Changing a minibinder against a Lactobacillus transcriptional regulator

The target was a transcriptional regulator from Lactobacillus.

Target sequence: MFSQNDWTKNRDALRIFGNAMKYFDKSVRRTLMQSVLRTYKNINNFSDREIIRIATICVNYLFNIDDKHDFQDKEVEQIFLLLKSLEPIPAFLMYKLLGKFYLAVSKGQKEDAEEIKNVLRMTGYTEVAQRLEI

Starting binder sequence: SDDSRLTFMEKWLLELADRYIAKHDAPEVKELKKLVDRLRKLRKEGDPEDEKEIQALIKAIVHLRFYIAVHIAPNE

This is the structural model for those sequences.
């Protein structure tokens, strides 16, 4: 079963899911994300490398939302809380910033979302900003 | 190698698949190799009309390699 916790500790499975999640059907993708969020509920108990891996999966999940109603899913709320809870250190800055961007998008707060894109442009991440849709 | 027409994700995926293929002699290796070889061939030829088949091949490789990681060889 894809929902078993043992796969969420397998580096290759996590990387395949995170990097290629658009190739999984939406319902399968949601079930797999639920398993990730369950295993990593207390994200700050993990190493920085593990945290970055999970944060990357979280941001990629948000990026692949193609129906704005899906921003109301409980998995998405859990992702916002996870990204918000990350320690405010340089290594996690991009993930926390992108979490705030998608939270603004989820609430229809277009000015807040645009402000975050401007921060990305100002700091030299213009290509990242270009890929973000409001 | 001459993988210049592969995207970054495709290069990464194929490297992960190649590592498994090199280490194992099992039924799933034959299918995985077949998919990988076809994808490389189509990308090398560069015909834009092949894009739909290319996406189907990537999906099949993703699903098979994930299945292997989860169900067959979880430490591989």
């Amino acid at each position: 079963m894809f929902s078993q916790n043992d796969w969420t500790k397998n580096r290759d499975a996590l990387r395949i899911f995170g990097n290629a999640m658009k190739y999984f059907d939406k319902s399968v993708r949601r079930t797999l994300m639920q398993s990730v969020l369950r295993t990593y509920k207390n994200i700050n108990n993990f190493s920085d490398r593990e945290i970055i891996r999970i944060a990357t999966i979280c941001v990629n999940y948000l990026f692949n939302i193609d129906d704005k109603h899906d921003f109301q899913d409980k998995e998405v709320e859990q992702i916002f809380l996870l990204l918000k809870s990350l320690e405010p250190i340089p290594a996690f800055l991009m993930y926390k910033l992108l979490g705030k961007f998608y939270l603004a998008v989820s609430k229809g707060q277009k000015e807040d979302a645009e402000e975050i894109k401007n921060v990305l442009r100002m700091t030299g991440y213009t290509e990242v900003a270009q890929r973000l849709e409001i | 190698s001459d993988d210049s027409r592969l995207t970054f994700m495709e290069k990464w995926l194929l490297e992960l698949a190649d590592r498994y293929i090199a280490k194992h002699d099992a039924p799933e290796v034959k299918e995985l190799k077949k998919l990988v070889d076809r994808l490389r061939k189509l990308r090398k030829e560069g015909d834009p009309e092949d894009e739909k088949e290319i996406q189907a091949l990537i999906k099949a490789i993703v699903h098979l390699r994930f299945y292997i990681a989860v169900h067959i060889a979880p430490n591989e």

All structures and binding effects described here, however plausible, were computed rather than measured.

The first trial made M9E+W12Y+K59R in the starting design, which served as the reference, meaning the best design so far. Binder M9 and K59 lay against target Y23, K59 formed a salt bridge with target D25, and W12 covered target R15, I16 and N19. Predicted affinity decreased relative to the reference. E9 paired with target K22, but Y12 lost target I16 and R59 only grazed its partners, so the lost contacts may have outweighed the new salt bridge.

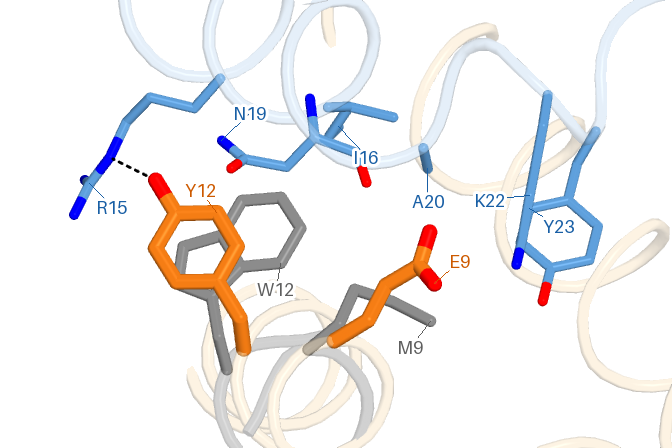
W12Y and M9E near target R15, I16, N19, K22 and Y23, with old side chains gray, new ones orange and target residues blue. Here and below, any dashes link polar atoms that lie close in one sampled model; the description keeps to bonds found in a majority of the models.

The second trial was I58F+H71I+N75H. Binder I58 rested on target Y23, while H71 brushed target M1 and F2, and N75 brushed target N10. The changes seemed to leave modelled affinity far lower. F58 still met target Y23 and I71 settled against target F2, so the contacts did not explain the drop.

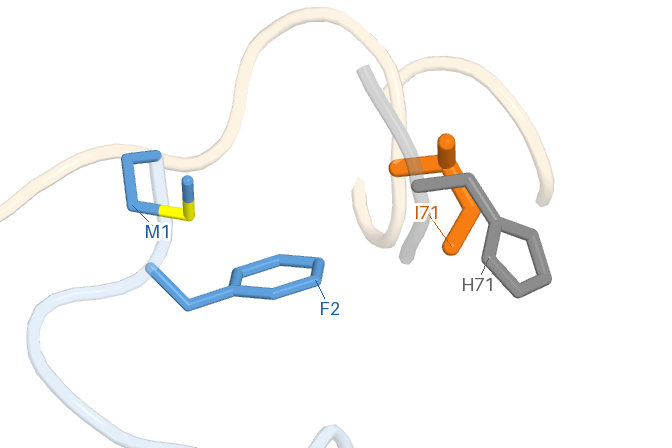
H71I beside target M1 and F2.

Next came R5L+L6F+I72L, at three binder loop positions with no lasting hold on the target. This variant's predicted affinity rose above the reference, and it became the new reference. L5 now met target T56, V59 and Y95. F6 nestled among target V59, F63, L98, R131 and L132, with a backbone hydrogen bond to target N60. Binder D2 also engaged target R15 and N19, while M9 left target Y23. Since L72 made no stable contact, the gain likely came from anchoring the N-terminal loop on a largely hydrophobic patch, though no change was tested alone.

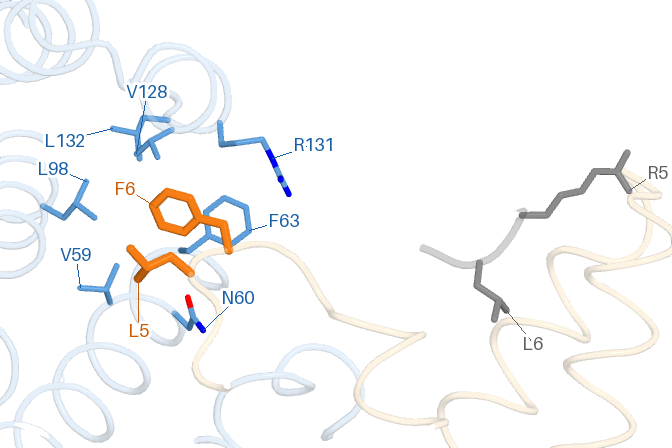
L6F and R5L near target V59, N60, F63, L98 and L132, with the old binder laid onto the new pose.

F66Y added a hydroxyl to a binder ring surrounded by target W7, A13, I16, F24 and L32. With this change, computed affinity decreased. Y66 lost target L32, and binder D2 released target R15 and N19. A polar group is costly to bury without a hydrogen-bond partner, which probably made tyrosine a poorer fit for this nonpolar pocket.

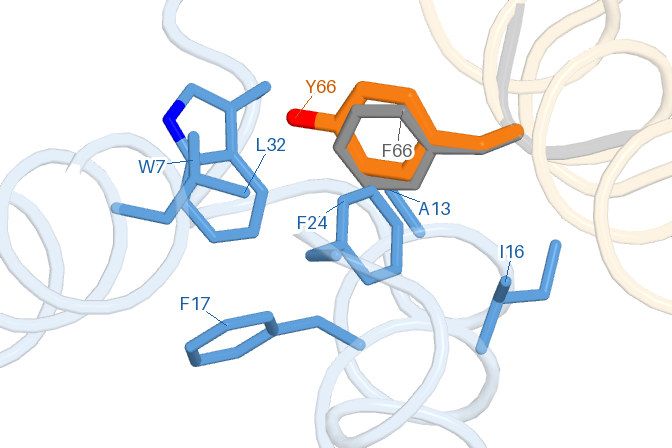
F66Y among target W7, A13, I16, F17, F24 and L32.

The fifth trial was D3F+L16I+Y20K. Binder D3 touched target T56 and formed a salt bridge with target R53, L16 touched target I16, and Y20 had no regular partner. The combination appeared to leave predicted affinity lower. F3 spread over target L14, R15, R53 and I57, the new isoleucine kept the leucine's contact, and K20 stayed free. A salt bridge had been traded for packing, but the contacts did not reveal which change was responsible.

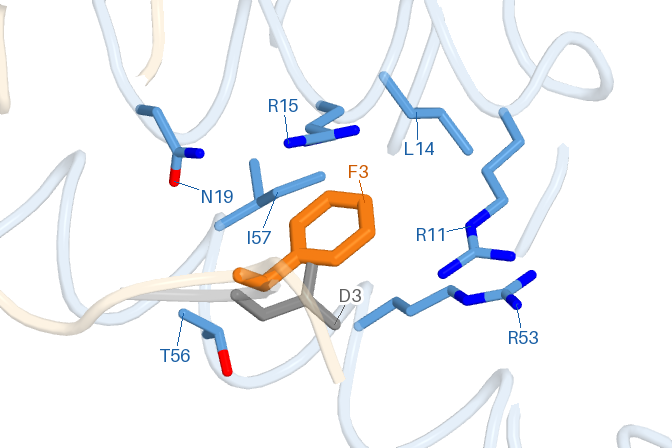
D3F near target L14, R15, R53, T56 and I57.

L5P+F6I+A73G changed the two binder residues on the patch around target V59, along with A73, which skimmed target N10. The variant's expected affinity sank below the reference. The binder shifted: P5 reached only target R131, I6 had no stable contact, and D2 lost its partners. Rigid proline and branched isoleucine together probably unseated the loop.

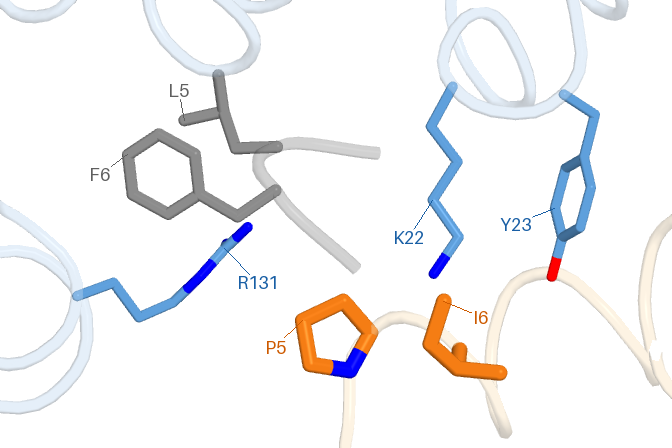
F6I and L5P with target K22, Y23 and R131, the old binder superimposed on the new pose.

L16I was then tried alone, at the binder leucine that touched target I16. Predicted affinity roughly matched the reference, and the change was not kept. Isoleucine made the same contact, suggesting that the fifth trial's loss involved the other changes or their combination.

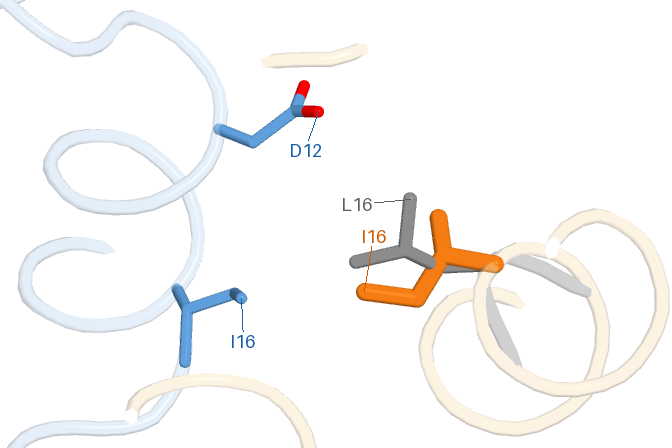
Binder change L16I beside target D12 and I16.

The eighth trial was L5E+Y67F+A69V. Binder L5 lay on target T56, V59 and Y95, Y67 grazed target F2, and A69 contacted target N10, D12 and A13. These changes seemed to leave computed affinity much lower. V69 kept the same neighbours without the backbone hydrogen bond to target N10, while E5 and F67 held nothing and the pose moved. A charge at the hydrophobic patch was a plausible cause, though it was not isolated.

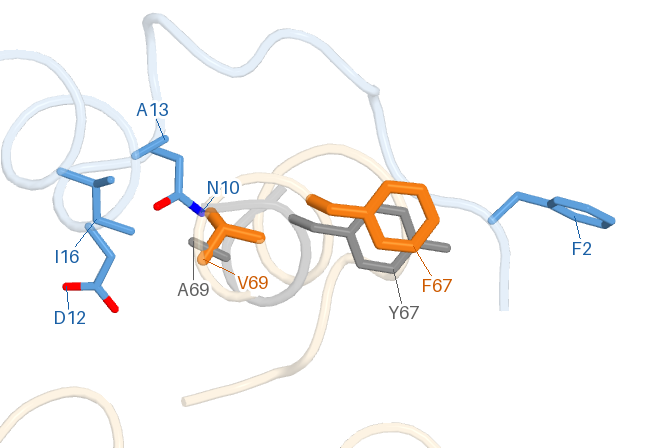
A69V and Y67F near target F2, N10, D12 and A13.

H71F replaced a binder histidine that leaned on target F2 in the reference. The variant's predicted affinity stayed about level, and the reference stood. F71 made no lasting contact, so this interaction probably contributed little.

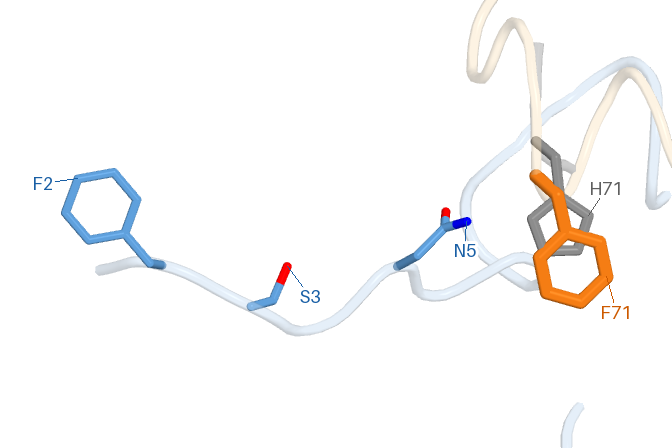
H71F near target F2, S3 and N5.

K59M removed the charge from a binder residue that lay along target Y23 and paired with target D25. Modelled affinity about matched the reference, which kept its lysine. M59 retained target Y23, and binder H63 gained target F24. The salt bridge appeared dispensable, as exposed ones often are because water competes for both charges.

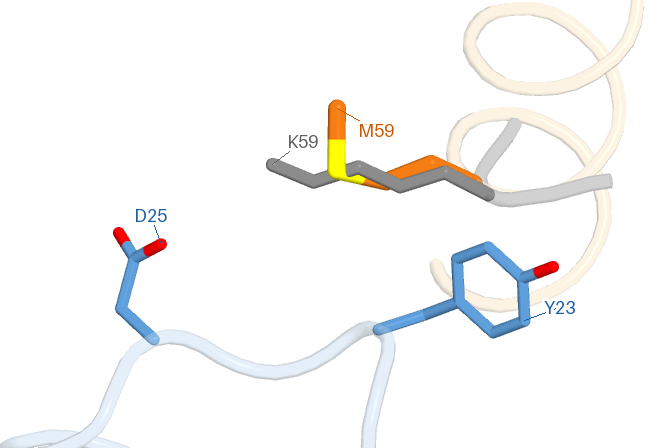
K59M beside target Y23 and D25.

The eleventh trial was F8Y+Q55I+P74V. Binder F8 sat against target A20 and Y23, Q55 hydrogen-bonded to that tyrosine, and P74 had a backbone hydrogen bond to target N10. The set appeared to leave predicted affinity lower. Y8 kept both neighbours, but I55 lost contact and V74 only brushed target S3. Losing those hydrogen bonds may have caused the decline.

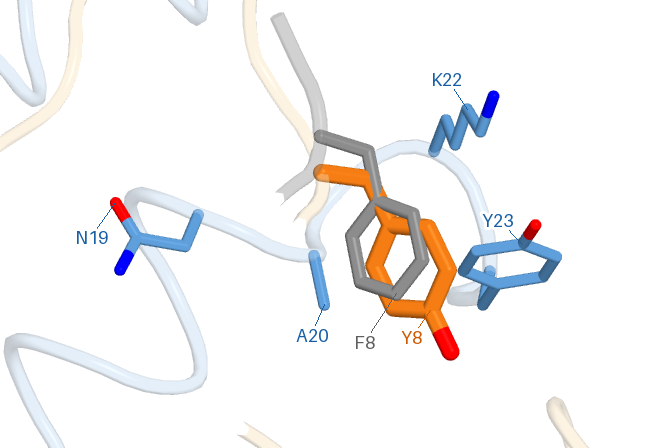
F8Y near target N19, A20, K22 and Y23.

D3Q+F6I+N75Y altered binder D3, paired with target R53; F6, seated by target F63 and L98; and N75, at the edge of target N10. The variant's computed affinity fell below the reference. In a shifted pose, Q3 had no partner, I6 merely grazed target K22, and Y75 remained peripheral. Both variants containing F6I had now left the patch, hinting that isoleucine fitted it poorly.

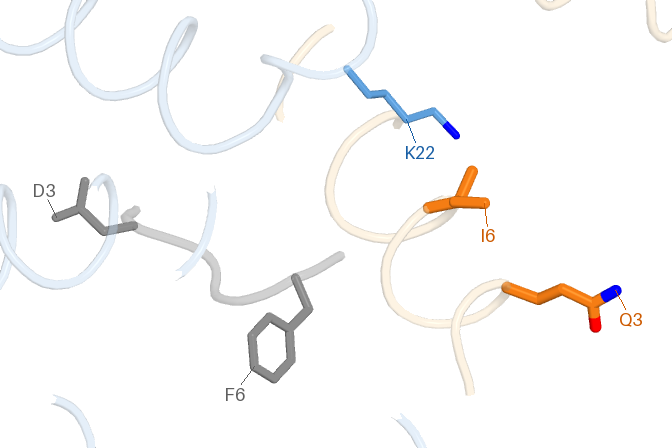
F6I and D3Q with target K22, the old binder overlaid on the new pose.

The thirteenth trial was L5A+K59W+E76D. Binder L5 touched target T56, V59 and Y95, K59 held target Y23 and D25, and E76 skimmed target D12. Predicted affinity decreased relative to the reference. W59 and D76 made hydrogen bonds to target Y23 and D12, respectively, but A5 lost contact and the binder moved, bringing its R19 near the like-charged target R15. Alanine was perhaps too short to secure the loop.

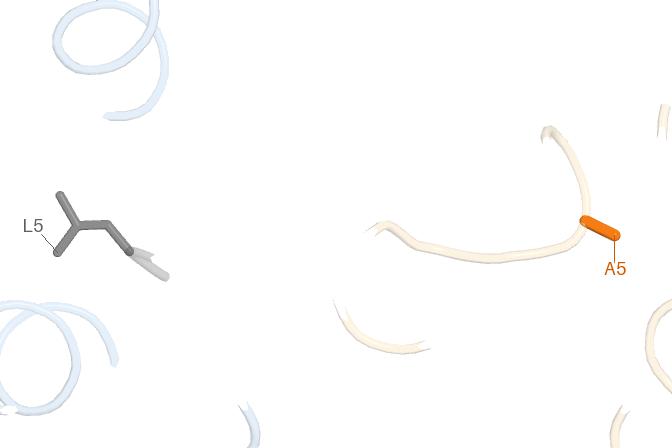
L5A with the old binder laid onto the new pose and no target residue close enough to draw.

S4N+F6W+P74T followed. Binder S4 made backbone hydrogen bonds to target N19 and N60, F6 occupied the hydrophobic patch, and P74 bonded to target N10. The changes seemed to leave modelled affinity lower. Neither N4 nor W6 held the target, and T74 scarcely reached target N10. Tryptophan may have been too bulky, although the lost hydrogen bonds offered another explanation.

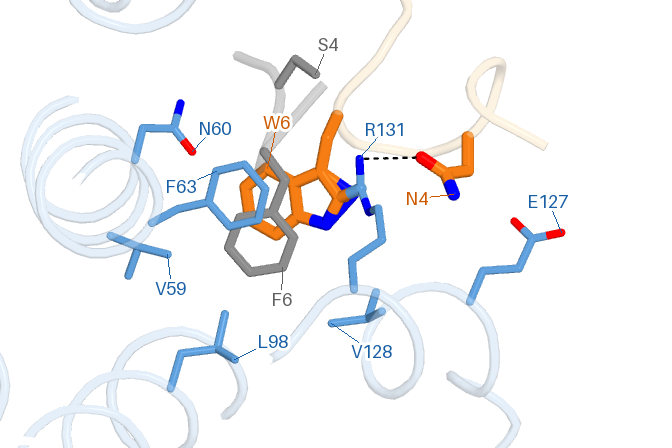
F6W and S4N near target V59, N60, F63, L98 and R131.

E76D alone shortened the binder's last residue, which lightly touched target D12. The variant's expected affinity stayed about level with the reference, and it was not adopted. D76 had no stable contact, which suggested that the thirteenth trial's loss arose from its other changes.

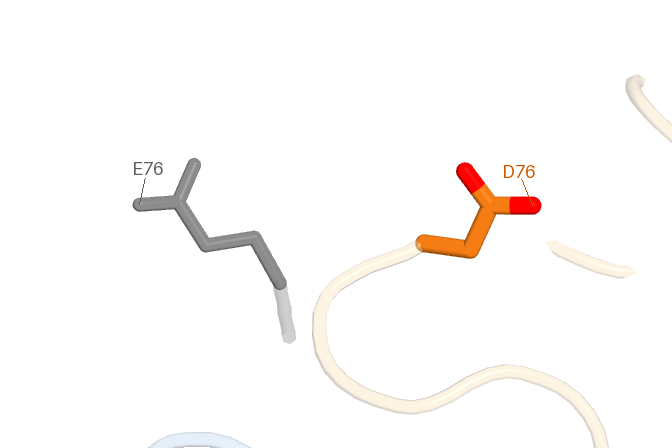
E76D with the old binder overlaid on the new pose and no target residue near enough to show.

R65L replaced a binder arginine that formed a salt bridge with target D12 and lay against target I16. Predicted affinity increased, and this variant became the reference. L65 kept target I16, binder Y20 gained a hydrogen bond to target D12, and binder H63 met target F24, though A69 lost target A13. Leucine probably suited its nonpolar neighbour while making room for the tyrosine to take over as the aspartate's partner.

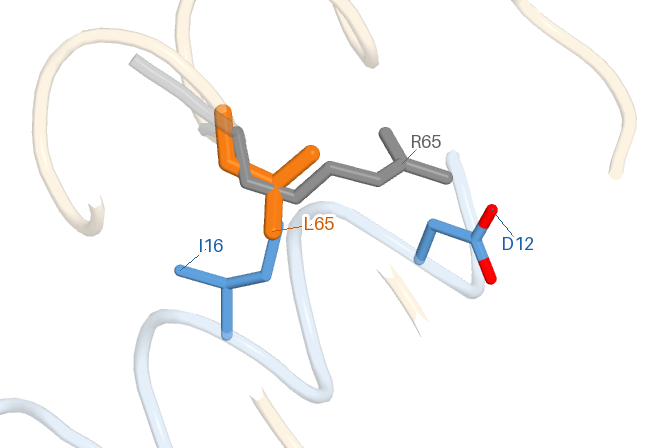
R65L beside target D12 and I16.

The seventeenth trial was D3F+M9D+W12V. Binder D3 contacted target R53 and T56, M9 grazed target N19, and W12 covered target R15, I16 and N19. The combination appeared to leave computed affinity higher, and it became the reference. F3 lay among target R15, G18, N19, R53, T56 and I57. D9 made a backbone hydrogen bond to target N19, which V12 also touched, and binder D2 switched its salt bridge from target R15 to R11 and R53. D3F had earlier been part of a losing set, so context seemed to matter; perhaps the smaller V12 gave the loop room to settle.

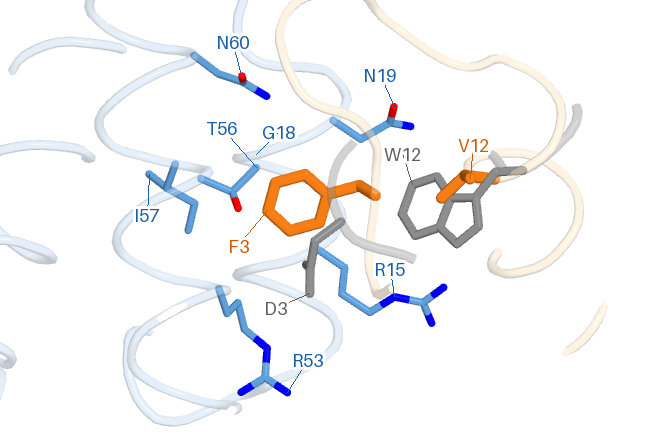
D3F and W12V near target R15, G18, N19, R53, T56 and I57.

F6L replaced the binder ring lying among target V59, F63, L98, V128, R131 and L132. The variant's predicted affinity stayed about level, and the reference kept F6. L6 preserved all those neighbours except target V128, as well as the backbone hydrogen bond to target N60. Leucine had not engaged here in the starting design, beside binder R5, so R5L was probably important in seating the loop.

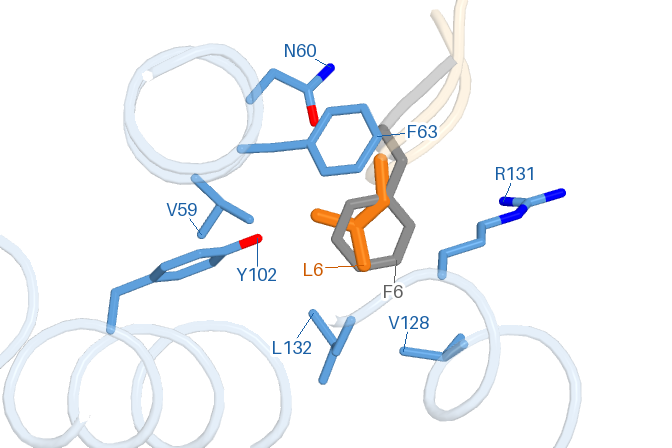
F6L among target V59, N60, F63, V128, R131 and L132.

The best design overall carried D3F+R5L+L6F+M9D+W12V+R65L+I72L, and its predicted binding was far better than that of the start.

Final binder sequence: SDFSLFTFDEKVLLELADRYIAKHDAPEVKELKKLVDRLRKLRKEGDPEDEKEIQALIKAIVHLLFYIAVHLAPNE

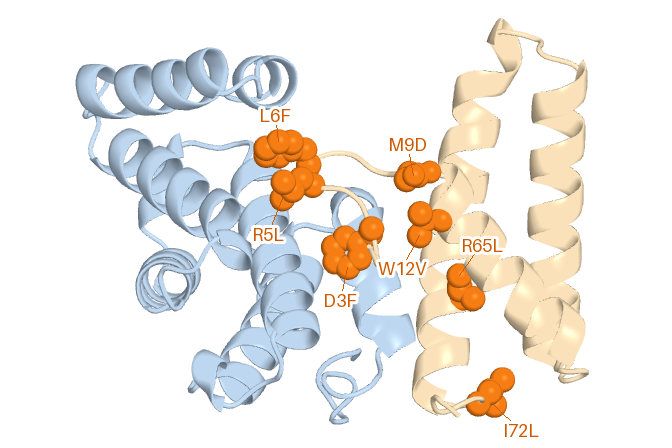
The whole final complex, with the target pale blue, the binder pale orange and side chains that differ from the start as orange spheres.

The predictions favored a binder that gripped two hydrophobic regions. At the patch around target V59, F63 and L98, they favored leucine at binder position 5 and phenylalanine or leucine at 6, with backbone hydrogen bonds from positions 4 and 6 to target N60. Binder F3 extended this grip when accompanied by D9 and V12, while acidic D2 paired with target arginines. At the pocket around target W7, F24 and L32, they preferred phenylalanine to tyrosine at binder position 66. Nearby, they favored binder L65 against target I16, with Y20 bonding to target D12, and retained binder F8, Q55, I58, K59 and V62 around target Y23.

The predictions argued against charged, very small or proline residues at binder position 5, isoleucine or tryptophan at 6, and giving up the hydrogen bonds at 4 and 55, though all these lessons came from combined changes. The single changes at binder positions 16, 59, 71 and 76 made little difference. Overall, well-fitted nonpolar side chains that kept the N-terminal loop seated appeared to matter more to predicted affinity than preserving every salt bridge.